The target was a DUF3575 domain-containing protein from Flavobacterium.

Target sequence: MKKYIFIFLVFTQVSFAQENNTFNLGKNEIKFDVVSIVALGKIHVSYERFLGDDFSIGISGNFNQSKSREEDFERGKNRTLEEYQIIPFVRYSLSKSQIRYYFVEVFVSANQGKYRELERLLDQNNNGYYEAVQKDYSDYAIGAAVGHKFYIKEKLGIDIFVGMGKNLFSNGESPDIIPRVGVNIGYRF

Starting minibinder: MNDIEDKIFLKIMIFILERMIEILEEKEDDGGGNYDAVIDYLEKILRFLKKILKKAEEEDENN

Co-folded model of the target and the binder:
Amino acid sequence: MKKYIFIFLVFTQVSFAQENNTFNLGKNEIKFDVVSIVALGKIHVSYERFLGDDFSIGISGNFNQSKSREEDFERGKNRTLEEYQIIPFVRYSLSKSQIRYYFVEVFVSANQGKYRELERLLDQNNNGYYEAVQKDYSDYAIGAAVGHKFYIKEKLGIDIFVGMGKNLFSNGESPDIIPRVGVNIGYRF
Amino acid sequence: MNDIEDKIFLKIMIFILERMIEILEEKEDDGGGNYDAVIDYLEKILRFLKKILKKAEEEDENN
């Protein structure tokens, strides 16, 4: 009960902040990152809520779909395997236009995945040896991004963004850096 | 693209992308993560932005 109430607080409690009707732009946008699925093997979806002329708030989900990355982790090629992220964010427009603008973003990523750790074990003759053990990680990153947004017919939005965050509790478990990059296509309503 | 603001933003984006790629490569070498796919993607964006900037600068020189 409490956990899904917390998730919905970001979306429901800011709905009363709708002030700008002069452009007839919607206050909501749902976005999909088409380049992420093709180039990075990840599903990346976002919801964004516009708060007047300058600010927006939103949340992204990012989910690994690459079997080759999973297989590489199982073979020991990579220390970590990211499984998913949940990414609340805030954007601020740097431009006067509401249909073509540059922006900055601050985000937090709650991210989860797997990592490998060598453990020293003993055989029945009391000789030391090492074995890789898979473990789960969870971490929180804080970061920033910059980008550009434009609209076609005031409804179809395209944004490109690049940024990164730093995982706060990475101590050989989680990745140190969380990239935040993509090209979204979205519908504003 | 002839807008001064757009040219300035392109230069800033190129600078940021180059720094991001350097940071990600360093962290991958240190074992901090696996960023190969992201680096490849950022390099493609970087090449695209550099082409746009070069074309815009050539148009200014021809005026």

All structures and mutation effects came from computational predictions, not measurements.

The first variant, M1S, changed the binder's N-terminal residue, which had no stable target contact. It was expected to strengthen the complex and became the reference. Serine made no stable contact either, leaving the gain unexplained.

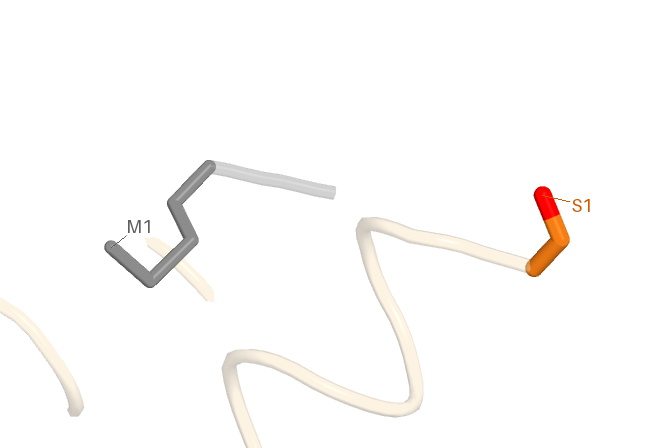
M1S with the old binder overlaid on the new pose and no target residue near enough to draw; close-ups show old side chains gray, new ones orange and target residues blue. Dashes in these pictures mark polar contacts in a single prediction; the text follows the consensus of the predictions, so the two can differ.

M20N altered a helix 1 methionine that lay against target V162, G163 and M164. The prediction suggested far poorer binding, and the mutation was dropped. No reliable pose emerged, so the cause could not be traced.

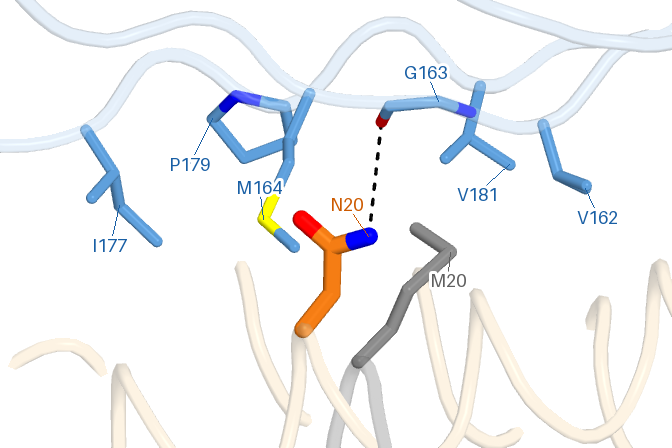
M20N with target V162, G163, M164, I177, P179 and V181.

M20L put leucine over the same V162–M164 stretch. It seemed to leave predicted affinity far lower and was discarded. The binder again could not be placed with confidence, so hydrophobicity alone was apparently not enough here.

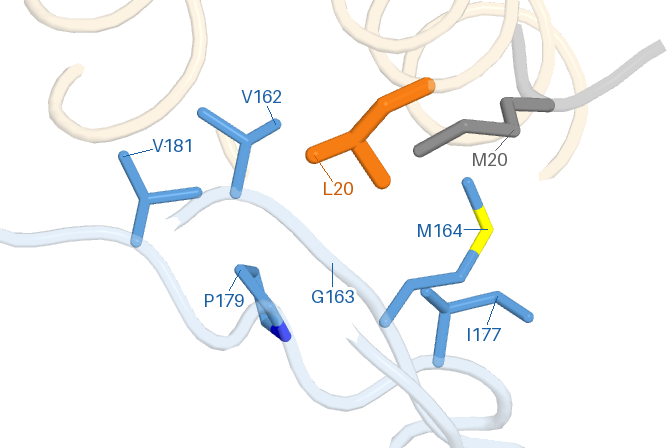
M20L with target V162, G163, M164, I177, P179 and V181.

M20H/G32N changed that methionine along with a loop glycine whose backbone hydrogen-bonded to target R79 and D176. In the model, this looked like a far worse binder than the reference and was set aside. Its pose was uncertain, and the two effects could not be separated.

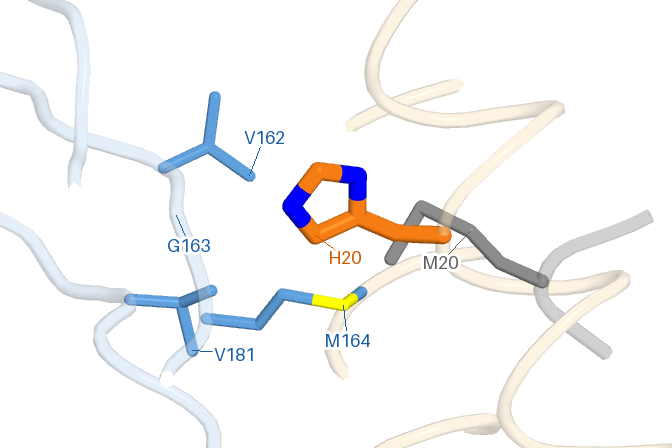
M20H with target V162, G163, M164 and V181.

L49Y replaced a helix 2 leucine with no lasting target contact. This sequence was predicted to bind more tightly and became the reference. Y49 only grazed target I160, while binder I52 gained contact with target F8. The larger ring may have extended the hydrophobic interface, though the evidence was thin.

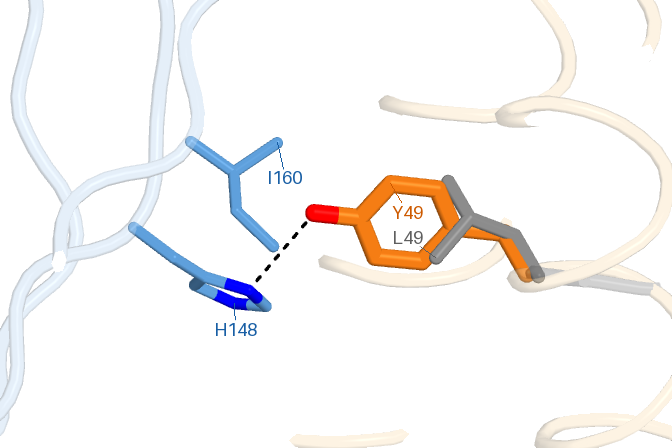
L49Y near target H148 and I160, with the old binder overlaid on the new pose.

M20D returned to the methionine on target V162, G163 and M164. Computed binding was about steady, and the reference stayed. D20 touched only M164, and the G32 hydrogen bonds and I52 contact disappeared. The contacts did not explain why aspartate was tolerated; unlike the earlier replacements, it was tested with Y49 present.

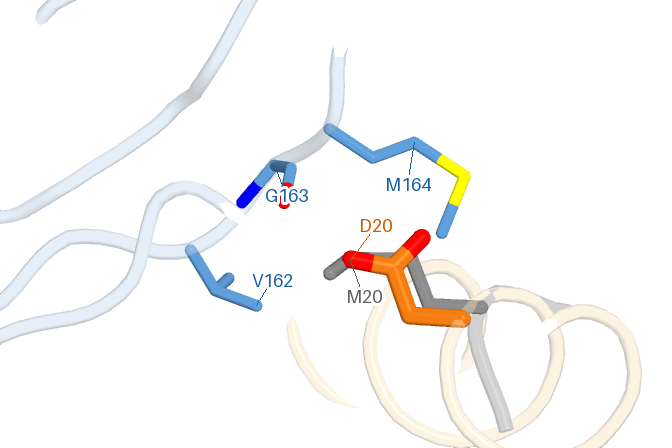
M20D with target V162, G163 and M164.

L10T/I45F changed a helix 1 leucine without stable target contacts and a helix 2 isoleucine that just brushed target V162 and V181. The pair was expected to strengthen the complex, and both were carried forward. T10 made no stable contact, but F45 rested on target I160, V162, V181 and V183. Binder E5 gained a hydrogen bond to target S95, while binder Y41 lost some packing. The ring plausibly covered these nonpolar strand residues better, although it was not tested alone.

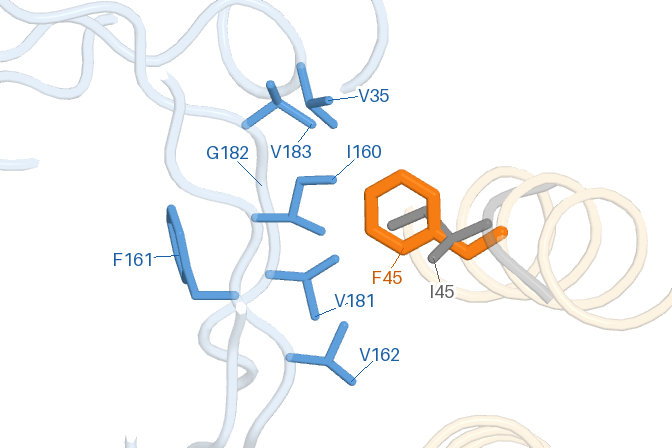
I45F with target V35, I160, F161, V162, V181, G182 and V183.

K27Y/Y41I/F48M came next. K27 had formed a salt bridge with target D176 and leaned on I177, Y41 had touched target V35 and A39, and F48 had no regular partner. The model suggested better binding, making this the reference. Y27 hydrogen-bonded to both the side chain and backbone of D176 and kept the I177 packing. I41 added target L40 to its contacts, and M48 skimmed target I160. These gains may have outweighed the loss of the salt bridge and two loop hydrogen bonds, but no single mutation could be credited.

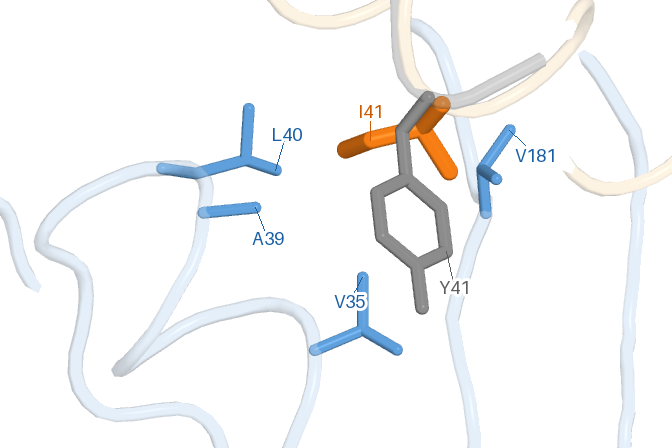
Y41I with target V35, A39, L40 and V181.

M13F/R47E/K51A changed a helix 1 methionine on target V146 and V162, plus two helix 2 residues without stable contacts. Predicted affinity seemed to stay about where it was, and none was kept. E47 and A51 remained unengaged, while F13 reached target Y102, V146, G147, H148 and I160. The pose shifted, and binder E5 lost its contacts and D6 its salt bridge to target R100, perhaps canceling the extra packing.

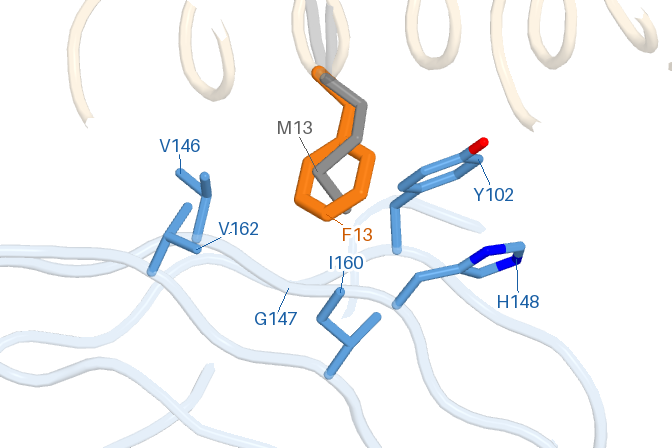
M13F with target Y102, V146, G147, H148, I160 and V162, the old binder overlaid on the new pose.

Y27E/N34P/F45D replaced the tyrosine bonded to target D176, a loop asparagine hydrogen-bonded to target N78, and the phenylalanine on the hydrophobic strands. The modelled variant looked like a worse binder than the reference and was dropped. E27 put a negative charge near D176, P34 touched N78 without the hydrogen bond, and D45 barely reached target V162. Repulsion and lost packing could both have contributed.

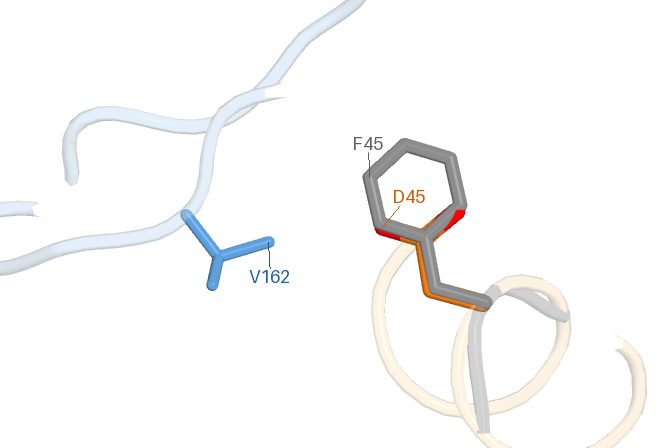
F45D near target V162, with the old binder overlaid on the new pose.

I52L altered a helix 2 residue that by then had no stable target contact. The sequence was predicted to bind about as tightly and was not retained. L52 met target F11, a contact that apparently added little.

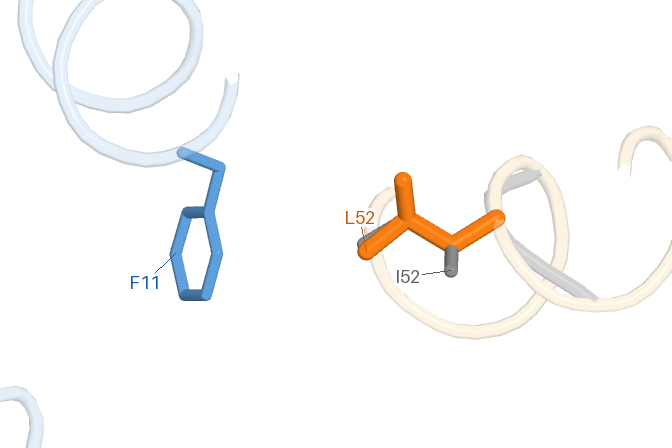
I52L with target F11, the old binder overlaid on the new pose.

N2G/E5Q/F9E changed the start of helix 1. N2 had no regular partner, E5 hydrogen-bonded to target S95 and touched Y102, and F9 lay on target Y102 and G147. Computed binding was lower, so the reference stood. Neither G2 nor Q5 held a contact, E9 kept only Y102, and binder D6 lost its hydrogen bond to Y102. A carboxylate was probably a poor substitute for the ring, though the other mutations may have mattered too.

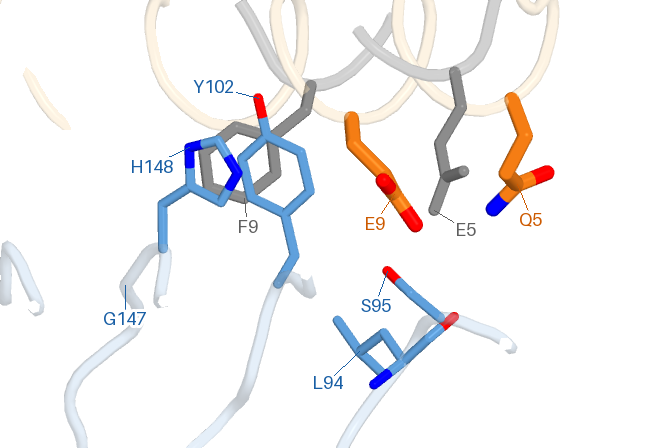
F9E and E5Q with target L94, S95, Y102, G147 and H148.

M13F/R47E revisited the methionine on target V146 and V162 and the unengaged arginine, this time leaving K51 intact. It was expected to leave the complex about as strong and was not adopted. The wider F13 contacts, shifted pose and E5 and D6 losses all recurred, suggesting that K51A had mattered little.

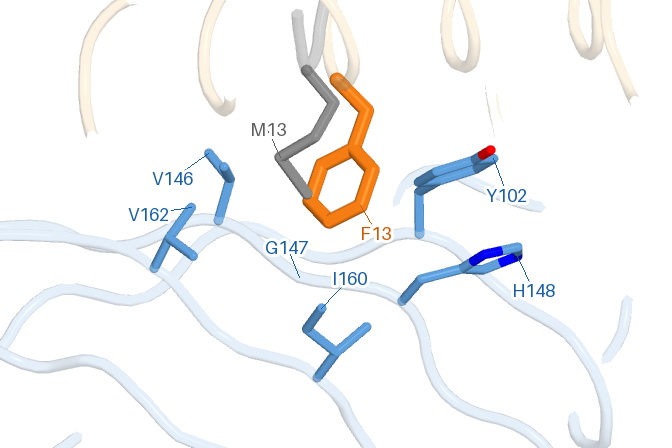
M13F with target Y102, V146, G147, H148, I160 and V162.

F9L changed only the ring resting on target Y102 and G147. The prediction pointed to poorer binding, and F9 stayed. L9 touched target L94 and Y102 but not G147. Binder T10 and M13 gained contacts, yet the E5–S95 and D6–Y102 hydrogen bonds vanished. A flat ring may have fitted over the glycine better and helped position its polar neighbors, consistent with the F9E-containing variant.

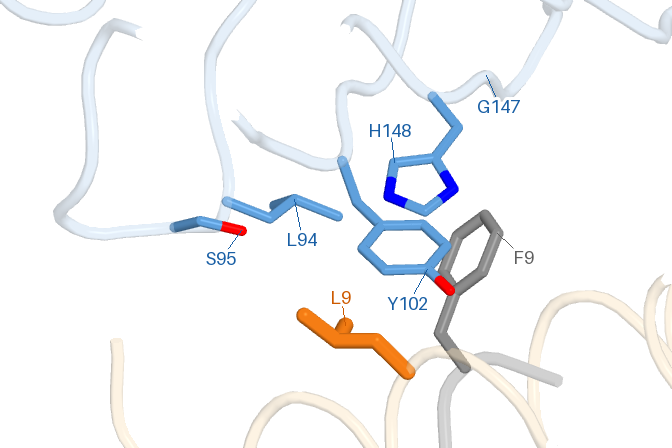
F9L with target L94, S95, Y102, G147 and H148.

L42F enlarged a helix 2 leucine that sat against target V181. It appeared to leave predicted affinity roughly unchanged and was not kept. F42 also reached target V162, possibly adding little because several binder residues already covered that valine.

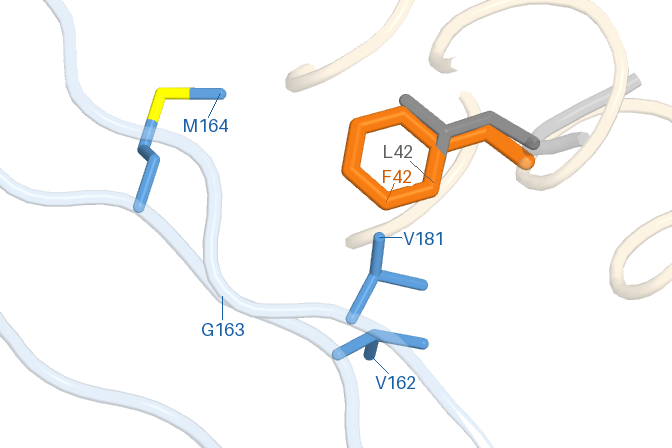
L42F with target V162, G163, M164 and V181.

I41M replaced the isoleucine nestled against V35, A39 and L40 in a target helix. In the model it looked like a worse binder than the reference and was discarded. M41 kept V35 and reached target V181, but gave up A39 and L40. Compact, branched isoleucine probably fitted that helix better.

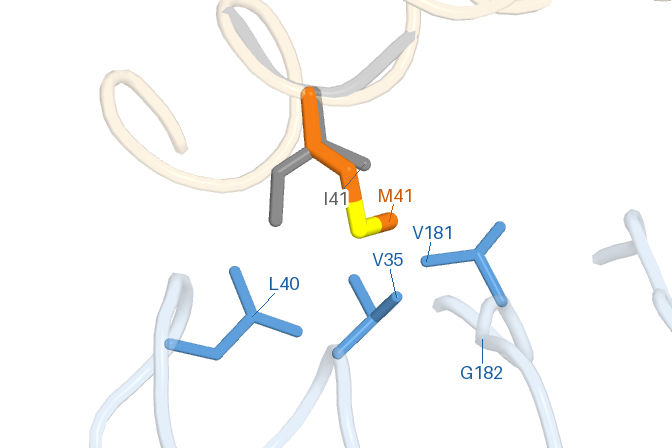
I41M with target V35, L40, V181 and G182, the old binder overlaid on the new pose.

L17I/I23T/Y35L changed two helix 1 residues touching target V162 and M164, respectively, and a loop tyrosine that lay on target P179 and hydrogen-bonded to the I177 backbone. The sequence was predicted to bind with similar tightness, and the reference remained. I17 and T23 kept their partners, but L35 hardly reached P179, and the hydrogen bonds from binder positions 34 and 35 were lost. Those bonds may have been dispensable, or their loss offset.

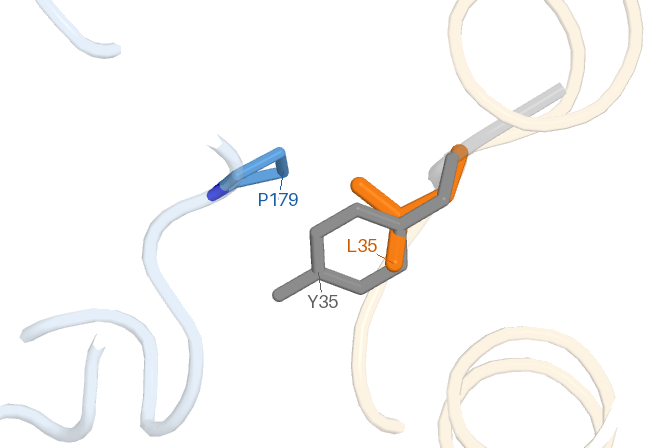
Y35L near target P179, with the old binder overlaid on the new pose.

The best design overall was M1S/L10T/K27Y/Y41I/I45F/F48M/L49Y, with a confidently modelled interface and far better predicted binding than the start.

Final sequence: SNDIEDKIFTKIMIFILERMIEILEEYEDDGGGNYDAVIDILEKFLRMYKKILKKAEEEDENN

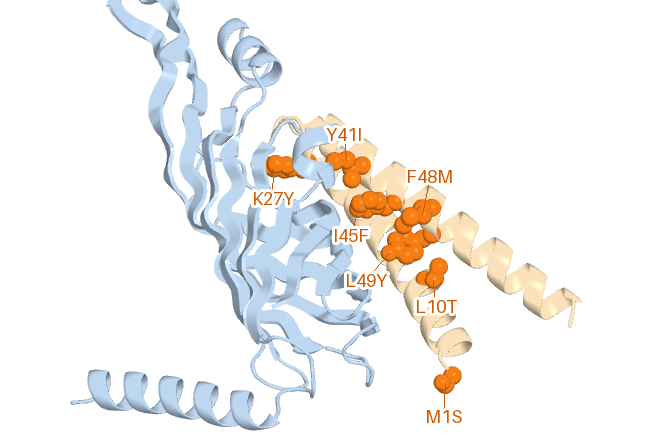
The final complex, with the target pale blue, the binder pale orange and side chains differing from the start as orange spheres.

Overall, the predictions favored hydrophobic coverage of the target's strands, with polar contacts at the edges. They preferred an aromatic F9 over target Y102 and G147, and a branched I41 against target V35, A39 and L40. Binder F45 on target I160, V162, V181 and V183, and Y27 at target D176, each arrived within a favored combination, while Y49 beside target I160 helped on its own. Methionine was the safest choice at binder position 20, despite the unexplained tolerance of aspartate. Binder E5 and D6 supplied polar links to target S95, R100 and Y102.

The predictions argued against leucine at binder position 9, asparagine or leucine at 20, and methionine at 41. Acidic residues at 9, 27 and 45 appeared only in disfavored combinations. Additional contacts from positions 13, 42 and 52 brought no clear predicted gain.